# Editing a minibinder against a Marinobacter DNA-binding protein

The target, a Marinobacter DNA-binding protein or possibly one domain of it: MITTEQLAEKFHVKPNTIRTSLCRKGHWCGLRPVRLPNRFLAWPDDAVERLVAQSQGSTESQQAQREG

The starting minibinder, 89 residues long: SSSLSDAAVNRIYDIAVELLKDNPEGYLKVLKEDKELAKIAYKIFKGSSKEEMLKSIKEEGLSPLQAVNVMTMALAIKYDAMEKGELAQ

Structure prediction before any mutation:
Amino acid sequence: MITTEQLAEKFHVKPNTIRTSLCRKGHWCGLRPVRLPNRFLAWPDDAVERLVAQSQGSTESQQAQREG
Amino acid sequence: SSSLSDAAVNRIYDIAVELLKDNPEGYLKVLKEDKELAKIAYKIFKGSSKEEMLKSIKEEGLSPLQAVNVMTMALAIKYDAMEKGELAQ
């Protein structure tokens, strides 16, 4: 888990860029943080891998429909 | 895995375009600070077209994070050169 500041450093953007996108869209480049009790946001440190892998899988429900 | 699929590199390109819209100046600064990434980014940029850049990035054997950053920097180089009139195509 990493902070918004650490995430911004990985992608060479300002932390406020991430915060503004989250406020307006509910995500940043399709990434969503975990909300902590004290308004802290925690991001997965493998966020890029998760984001890239998303484009190969369509929906989670497809596996549940193939019972047979 | 060090191997990137066609779907992955297309997704990486789209992420890089989004990142560059938010902070074009910052990526040019990184090129001055990281010579290894700059060499790869310049190599990718030389392809110039999206199709060639995607092919080039697959050949580098980069992690997904490295690929996103390198693609973003290559696009930053491309757009900066186009704006200054240094790149014809």
């Amino acid at each position: 888990m990493i902070t918004t500041e650490q995430l911004a450093e990985k992608f060479h953007v300002k932390p406020n860029t991430i915060r503004t996108s989250l406020c307006r869209k509910g995500h940043w480049c399709g990434l969503r943080p975990v909300r902590l009790p004290n308004r802290f946001l925690a991001w997965p440190d493998d966020a890029v891998e998760r984001l890239v892998a998303q484009s190969q899988g369509s929906t989670e429900s497809q596996q549940a429909q193939r019972e047979g | 895995s060090s191997s990137l699929s066609d779907a992955a590199v297309n997704r990486i390109y789209d992420i890089a375009v989004e990142l560059l819209k938010d902070n074009p100046e910052g990526y040019l600064k990184v090129l001055k600070e990281d010579k290894e990434l700059a060499k790869i980014a310049y190599k990718i940029f030389k392809g110039s077209s999206k199709e060639e850049m995607l092919k080039s990035i697959k050949e580098e054997g980069l992690s997904p994070l490295q690929a996103v950053n390198v693609m973003t920097m290559a696009l930053a180089i491309k757009y900066d050169a186009m704006e200054k009139g240094e790149l014809a195509q």

The site included helical target residues K10, F11, T17, V48, E49, L51 and V52, along with loop residues H12, V13, K14, W28 and C29. The binder met it with helices 1, 2 and 5. Each round edited the baseline, the best design up to that point. Every structure, and every gain, loss or tie in binding, was computed rather than measured.

## Round 1: A7G+L65F+N69Q

For A7G+L65F+N69Q, predicted binding stayed put, and the baseline was retained. In helix 5, F65 kept leucine's contacts with target K10 and F11 but lost target V48. The longer Q69 gave up asparagine's hydrogen bond to the target K10 backbone, while position 7 remained peripheral. These losses were apparently tolerable or offset, perhaps by binder A8 meeting target Q56.

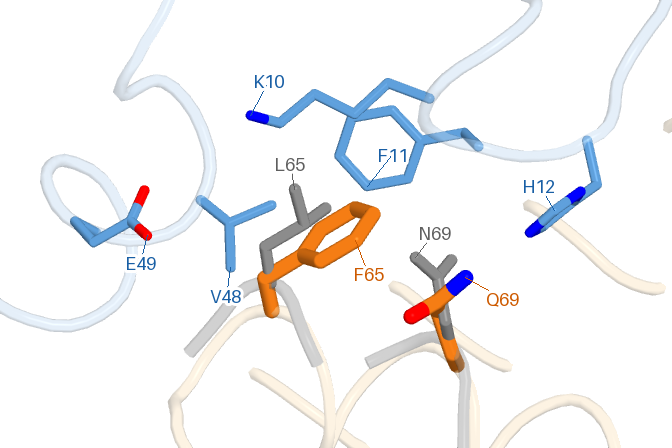
L65F and N69Q near target K10, F11, H12, V48 and E49, with old side chains gray, new ones orange and target residues blue. In every panel, a dashed line is a polar contact in that particular model; some don't hold up in repeat predictions, and the text doesn't count them.

## Round 2: L19I+N23E+V68I

Introducing L19I+N23E+V68I improved predicted binding, and this became the baseline. Loop residue N23 had only grazed the target. E23 lay against target V13 and K14 and hydrogen-bonded to the K14 backbone and T17. I19 kept target W28 but lost F11, which I68 touched as valine had. The longer reach of glutamate was the likeliest explanation, though it was not tested alone.

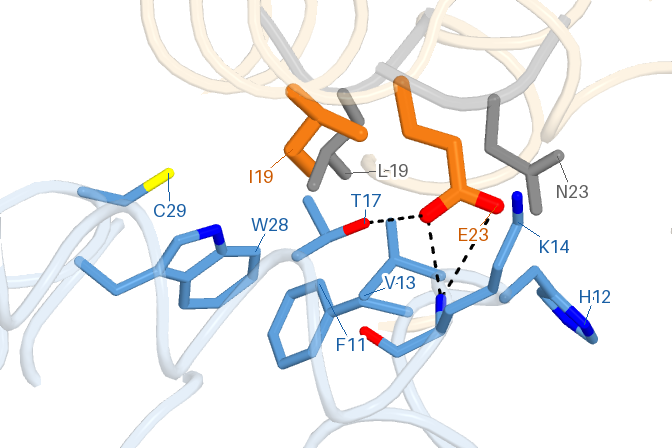
N23E and L19I beside target F11, H12, V13, K14, T17, W28 and C29.

## Round 3: R11K+E33D+I68R

The R11K+E33D+I68R variant was a far weaker predicted binder and was dropped. It could not be placed reliably on the target, so its contacts were unknown. In the baseline, R11 hydrogen-bonded to the target L51 backbone, I68 rested on target F11, and E33 made no lasting contact. Forcing a charge against that aromatic ring was plausibly costly, as was trading arginine for the shorter lysine.

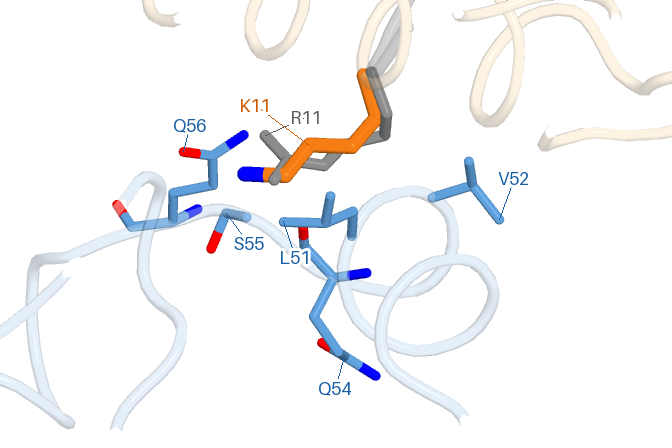
R11K near target L51, V52, Q54, S55 and Q56, with the variant overlaid on the earlier design's pose.

## Round 4: V30Q

With V30Q, the modelled complex held about as before, so valine stayed. Both side chains packed against target H12 from helix 2, and the glutamine amide added a hydrogen bond to it. That bond may only have repaid the cost of shedding water.

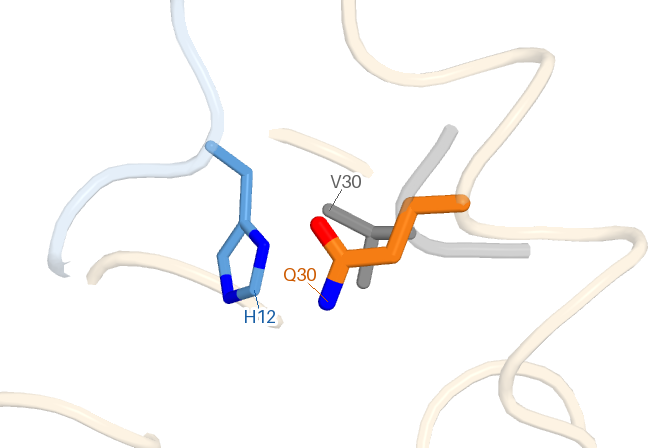
V30Q beside target H12, with the old binder overlaid on the new pose.

## Round 5: I19L+E23N+V30M

I19L+E23N+V30M gave weaker computed binding and was discarded. No dependable pose emerged. Reversing two edits from round 2 presumably sacrificed the bonds from E23 to target K14 and T17. The starting design had docked with L19 and N23, however, so the longer M30 near target H12 may also have mattered.

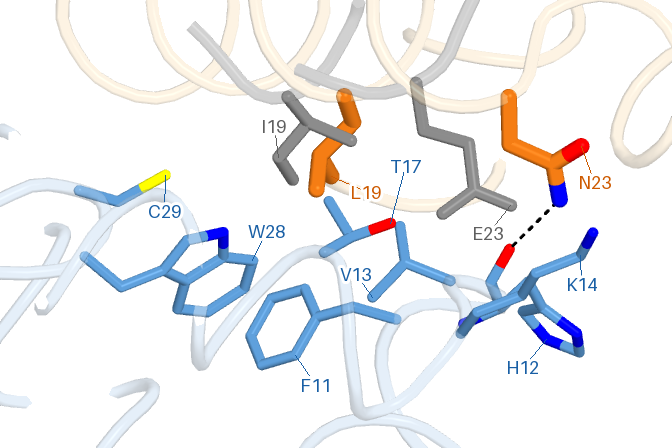
E23N and I19L near target F11, H12, V13, K14, T17, W28 and C29.

## Round 6: V9A+P64F

Turning to V9A+P64F, predicted binding held, and neither edit was kept. Position 9 made no regular contact either way. In helix 5, P64 had touched target V52, and the larger phenylalanine also reached target E49. Covering that extra surface brought no evident benefit.

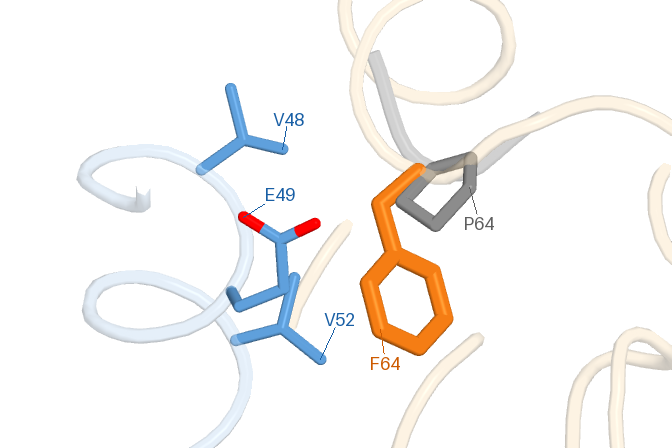
P64F beside target V48, E49 and V52.

## Round 7: E23Q

E23Q left predicted binding about level, and glutamate remained. Glutamine reproduced the packing on target V13 and K14 and the hydrogen bonds to the K14 backbone and T17. This suggested that length and hydrogen bonding mattered more here than negative charge, despite the neighbouring lysine.

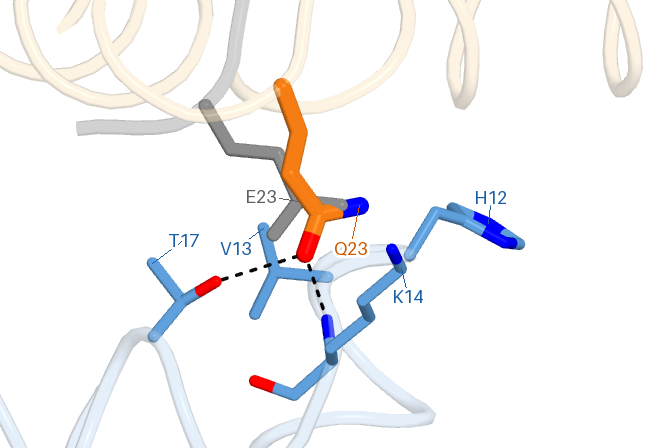
E23Q against target H12, V13, K14 and T17.

## Round 8: A8E+V30Q+T72R

Adding A8E+V30Q+T72R improved predicted binding, and all were carried forward. T72 had made no stable contact, whereas R72 reached from helix 5 to hydrogen-bond with the target F11 backbone. F11 ends a helix, where exposed carbonyls generally welcome a positively charged donor.

E8 packed on target V52, which alanine had only brushed. Q30 stayed against target H12, and binder D22 left target T17. Since V30Q alone had been neutral, R72 or E8 probably supplied the gain.

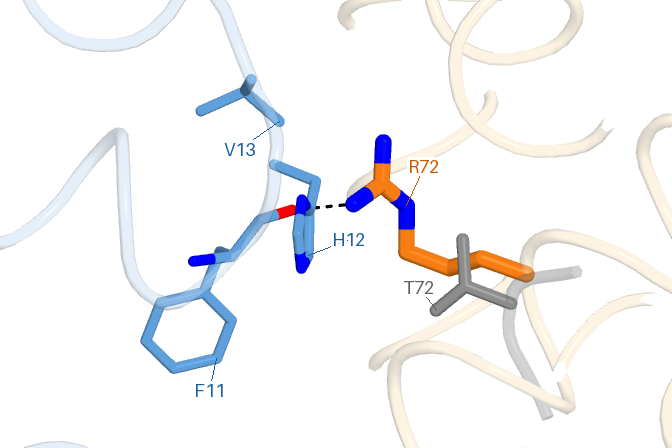
T72R near target F11, H12 and V13.

## Round 9: E8F+Y27D+L65M

The E8F+Y27D+L65M variant was predicted to bind more weakly and was set aside. F8 still met target V52, and M65 still met target K10, F11 and V48. Y27 had begun the run against the target's F11–V13 stretch but had since disengaged, and D27 now touched target H12.

The losses lay along helix 1, where I12 left target V52, I19 left target F11 (a contact it had by then regained), and D22 lost a hydrogen bond to target W28. The helix may have shifted, though no single edit could be blamed.

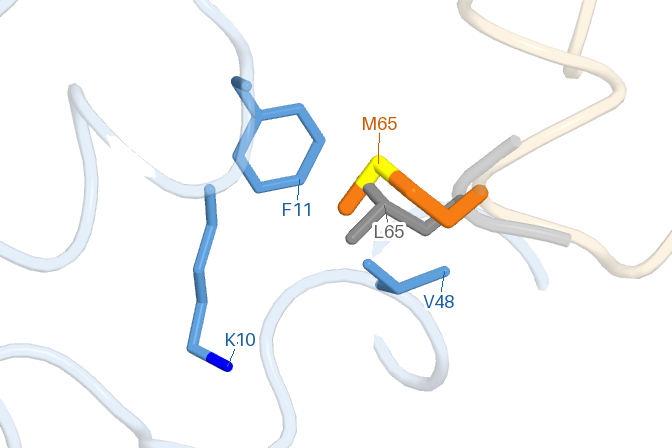
L65M against target K10, F11 and V48.

## Round 10: A7S+E23M+Q30Y

With A7S+E23M+Q30Y, the modelled complex weakened, and the baseline stood. M23 packed on target V13 and K14 but lacked glutamate's hydrogen bonds to K14 and T17. Binder D22 also lost its bond to target W28. Y30 still touched target H12, and S7 merely skimmed target S55. Given the tolerance for Q23, losing the polar tip at 23 seemed the likeliest cause.

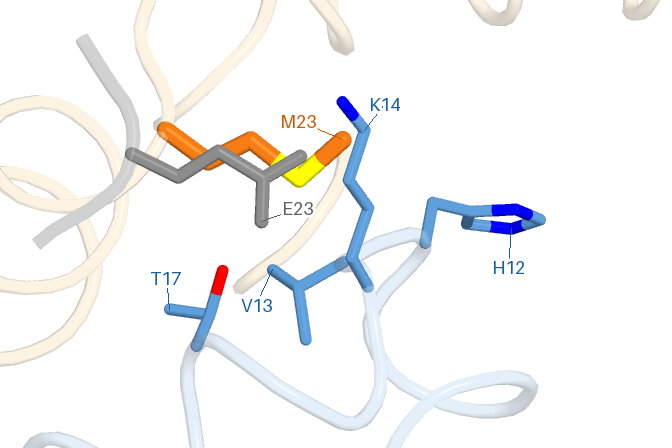
E23M beside target H12, V13, K14 and T17.

## Round 11: P64Y+I77L

Computed binding tightened for P64Y+I77L, making it the new baseline. Proline had by now only grazed target V48 and V52, while tyrosine lay across target E49 and V52. Binder I15 also took over from I12 on target V52. Position 77 stayed off the interface.

A ring with a polar tip could suit this partly charged patch. Still, phenylalanine had made the same contacts without a gain in an earlier background, and an indirect effect of L77 remained possible.

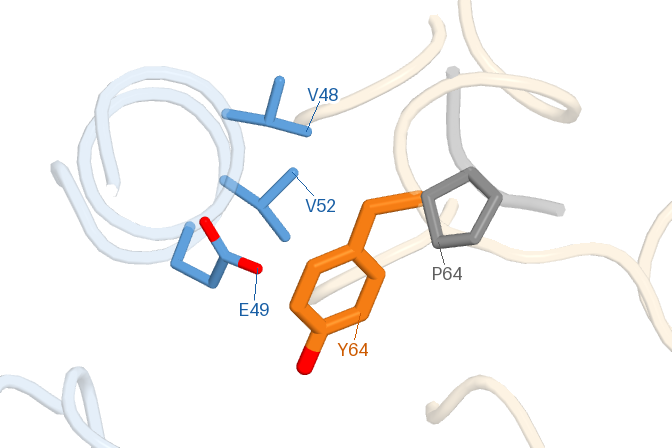
P64Y beside target V48, E49 and V52.

## Round 12: Y27A

As for Y27A, predicted binding improved, and the edit was adopted. Neither side chain at this helix 2 position held a consistent target contact. Elsewhere, R11 gained a hydrogen bond to target Q54, Q30 gained one to target H12, and I19 reached target C29. Removing an idle, bulky ring may have let the binder seat better.

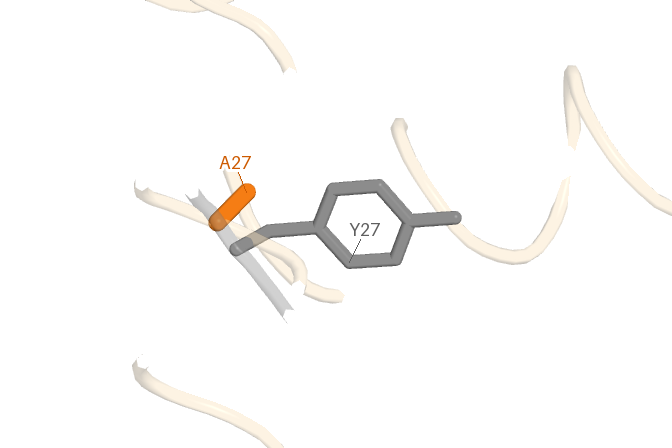
Y27A, with no target residue close enough to be drawn.

## Round 13: N69D

Predicted binding fell sharply with N69D, so asparagine stayed. N69 had hydrogen-bonded to the target K10 backbone, whereas D69 only grazed target K10 and H12. Losing the bond was probably not the whole story, because Q69 had lost it in round 1 with no net penalty. More likely, the carboxylate was repelled by the carbonyls at the end of the target helix.

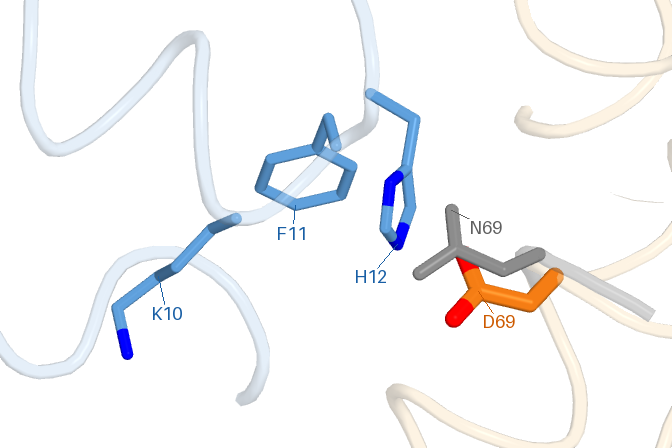
N69D near target K10, F11 and H12.

## Round 14: A7N+G26H

Introducing A7N+G26H brought a steep decline in predicted binding, and it was rejected. N7 lost alanine's faint contact with target Q56. H26 packed on target H12 and hydrogen-bonded to its backbone, where glycine had scarcely touched.

Despite some new packing elsewhere, hydrogen bonds disappeared from R11 to target Q54, D22 to target W28, and Q30 to target H12. The added bulk at 26 may have displaced the binder, although N7's share was unresolved.

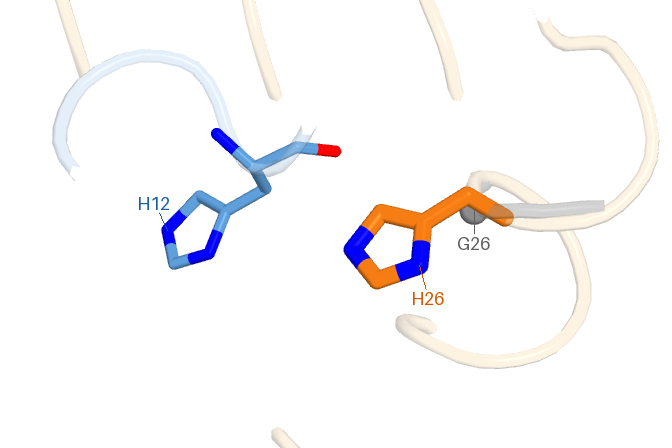
G26H beside target H12, with the old binder overlaid on the new pose.

## Round 15: S48K+Y64F+A76V

The S48K+Y64F+A76V variant was a weaker predicted binder and was not kept. F64 covered target E49 and V52 as tyrosine had, and binder positions 48 and 76 remained out of contact. R11 lost its bond to target Q54. The result fitted a role for the tyrosine hydroxyl, but no contact demonstrated one, and the other edits could have acted indirectly.

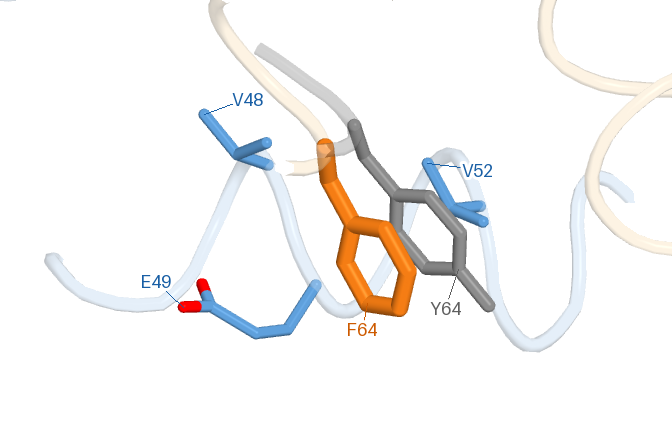
Y64F against target V48, E49 and V52.

## Round 16: S3P

With S3P, the modelled complex was essentially unaffected, and serine was retained. Neither residue engaged the target from the N-terminal loop, so stiffening the chain there presumably mattered little.

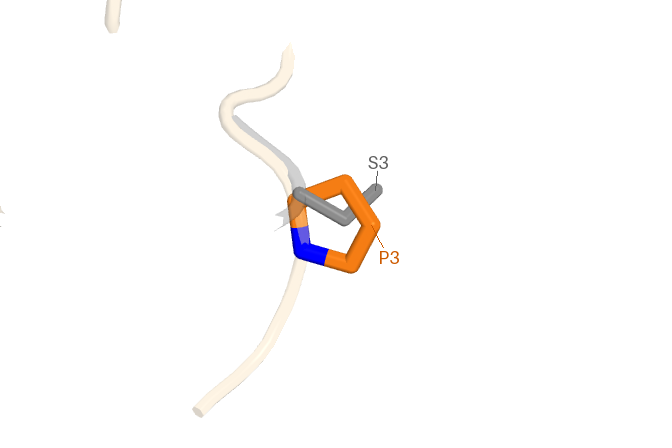
S3P, with no target residue near enough to be shown.

## The final design and what the target wants

The best design came from round 12: SSSLSDAEVNRIYDIAVEILKDEPEGALKQLKEDKELAKIAYKIFKGSSKEEMLKSIKEEGLSYLQAINVMRMALALKYDAMEKGELAQ

It carried A8E+L19I+N23E+Y27A+V30Q+P64Y+V68I+T72R+I77L. Its predicted binding was far better than that of the start, and its interface was modelled with confidence.

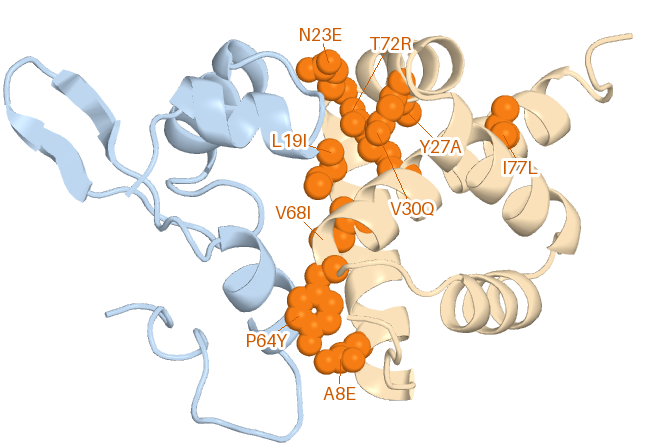
The final complex, with the target pale blue, the binder pale orange and side chains that differ from the start as orange spheres.

The predictions favored a hydrophobic centre, with binder I19, L65 and I68 around target F11, and I15 against target L51 and V52. Binder E8 and Y64 also covered V52, with tyrosine tentatively preferred to phenylalanine at 64.

Around that centre, they favored polar side chains that reached the target's backbone: R11 to L51, glutamate or glutamine at 23 to K14, neutral N69 to K10, and R72 to F11 and H12. Binder D22 and Q30 added bonds to target W28 and H12, and alanine was better than tyrosine at 27.

The clearest thing to avoid was a negative charge at binder position 69. Evidence from combined edits also argued against a charge at 68, lysine at 11, bulk at 26, and a short or nonpolar side chain at 23.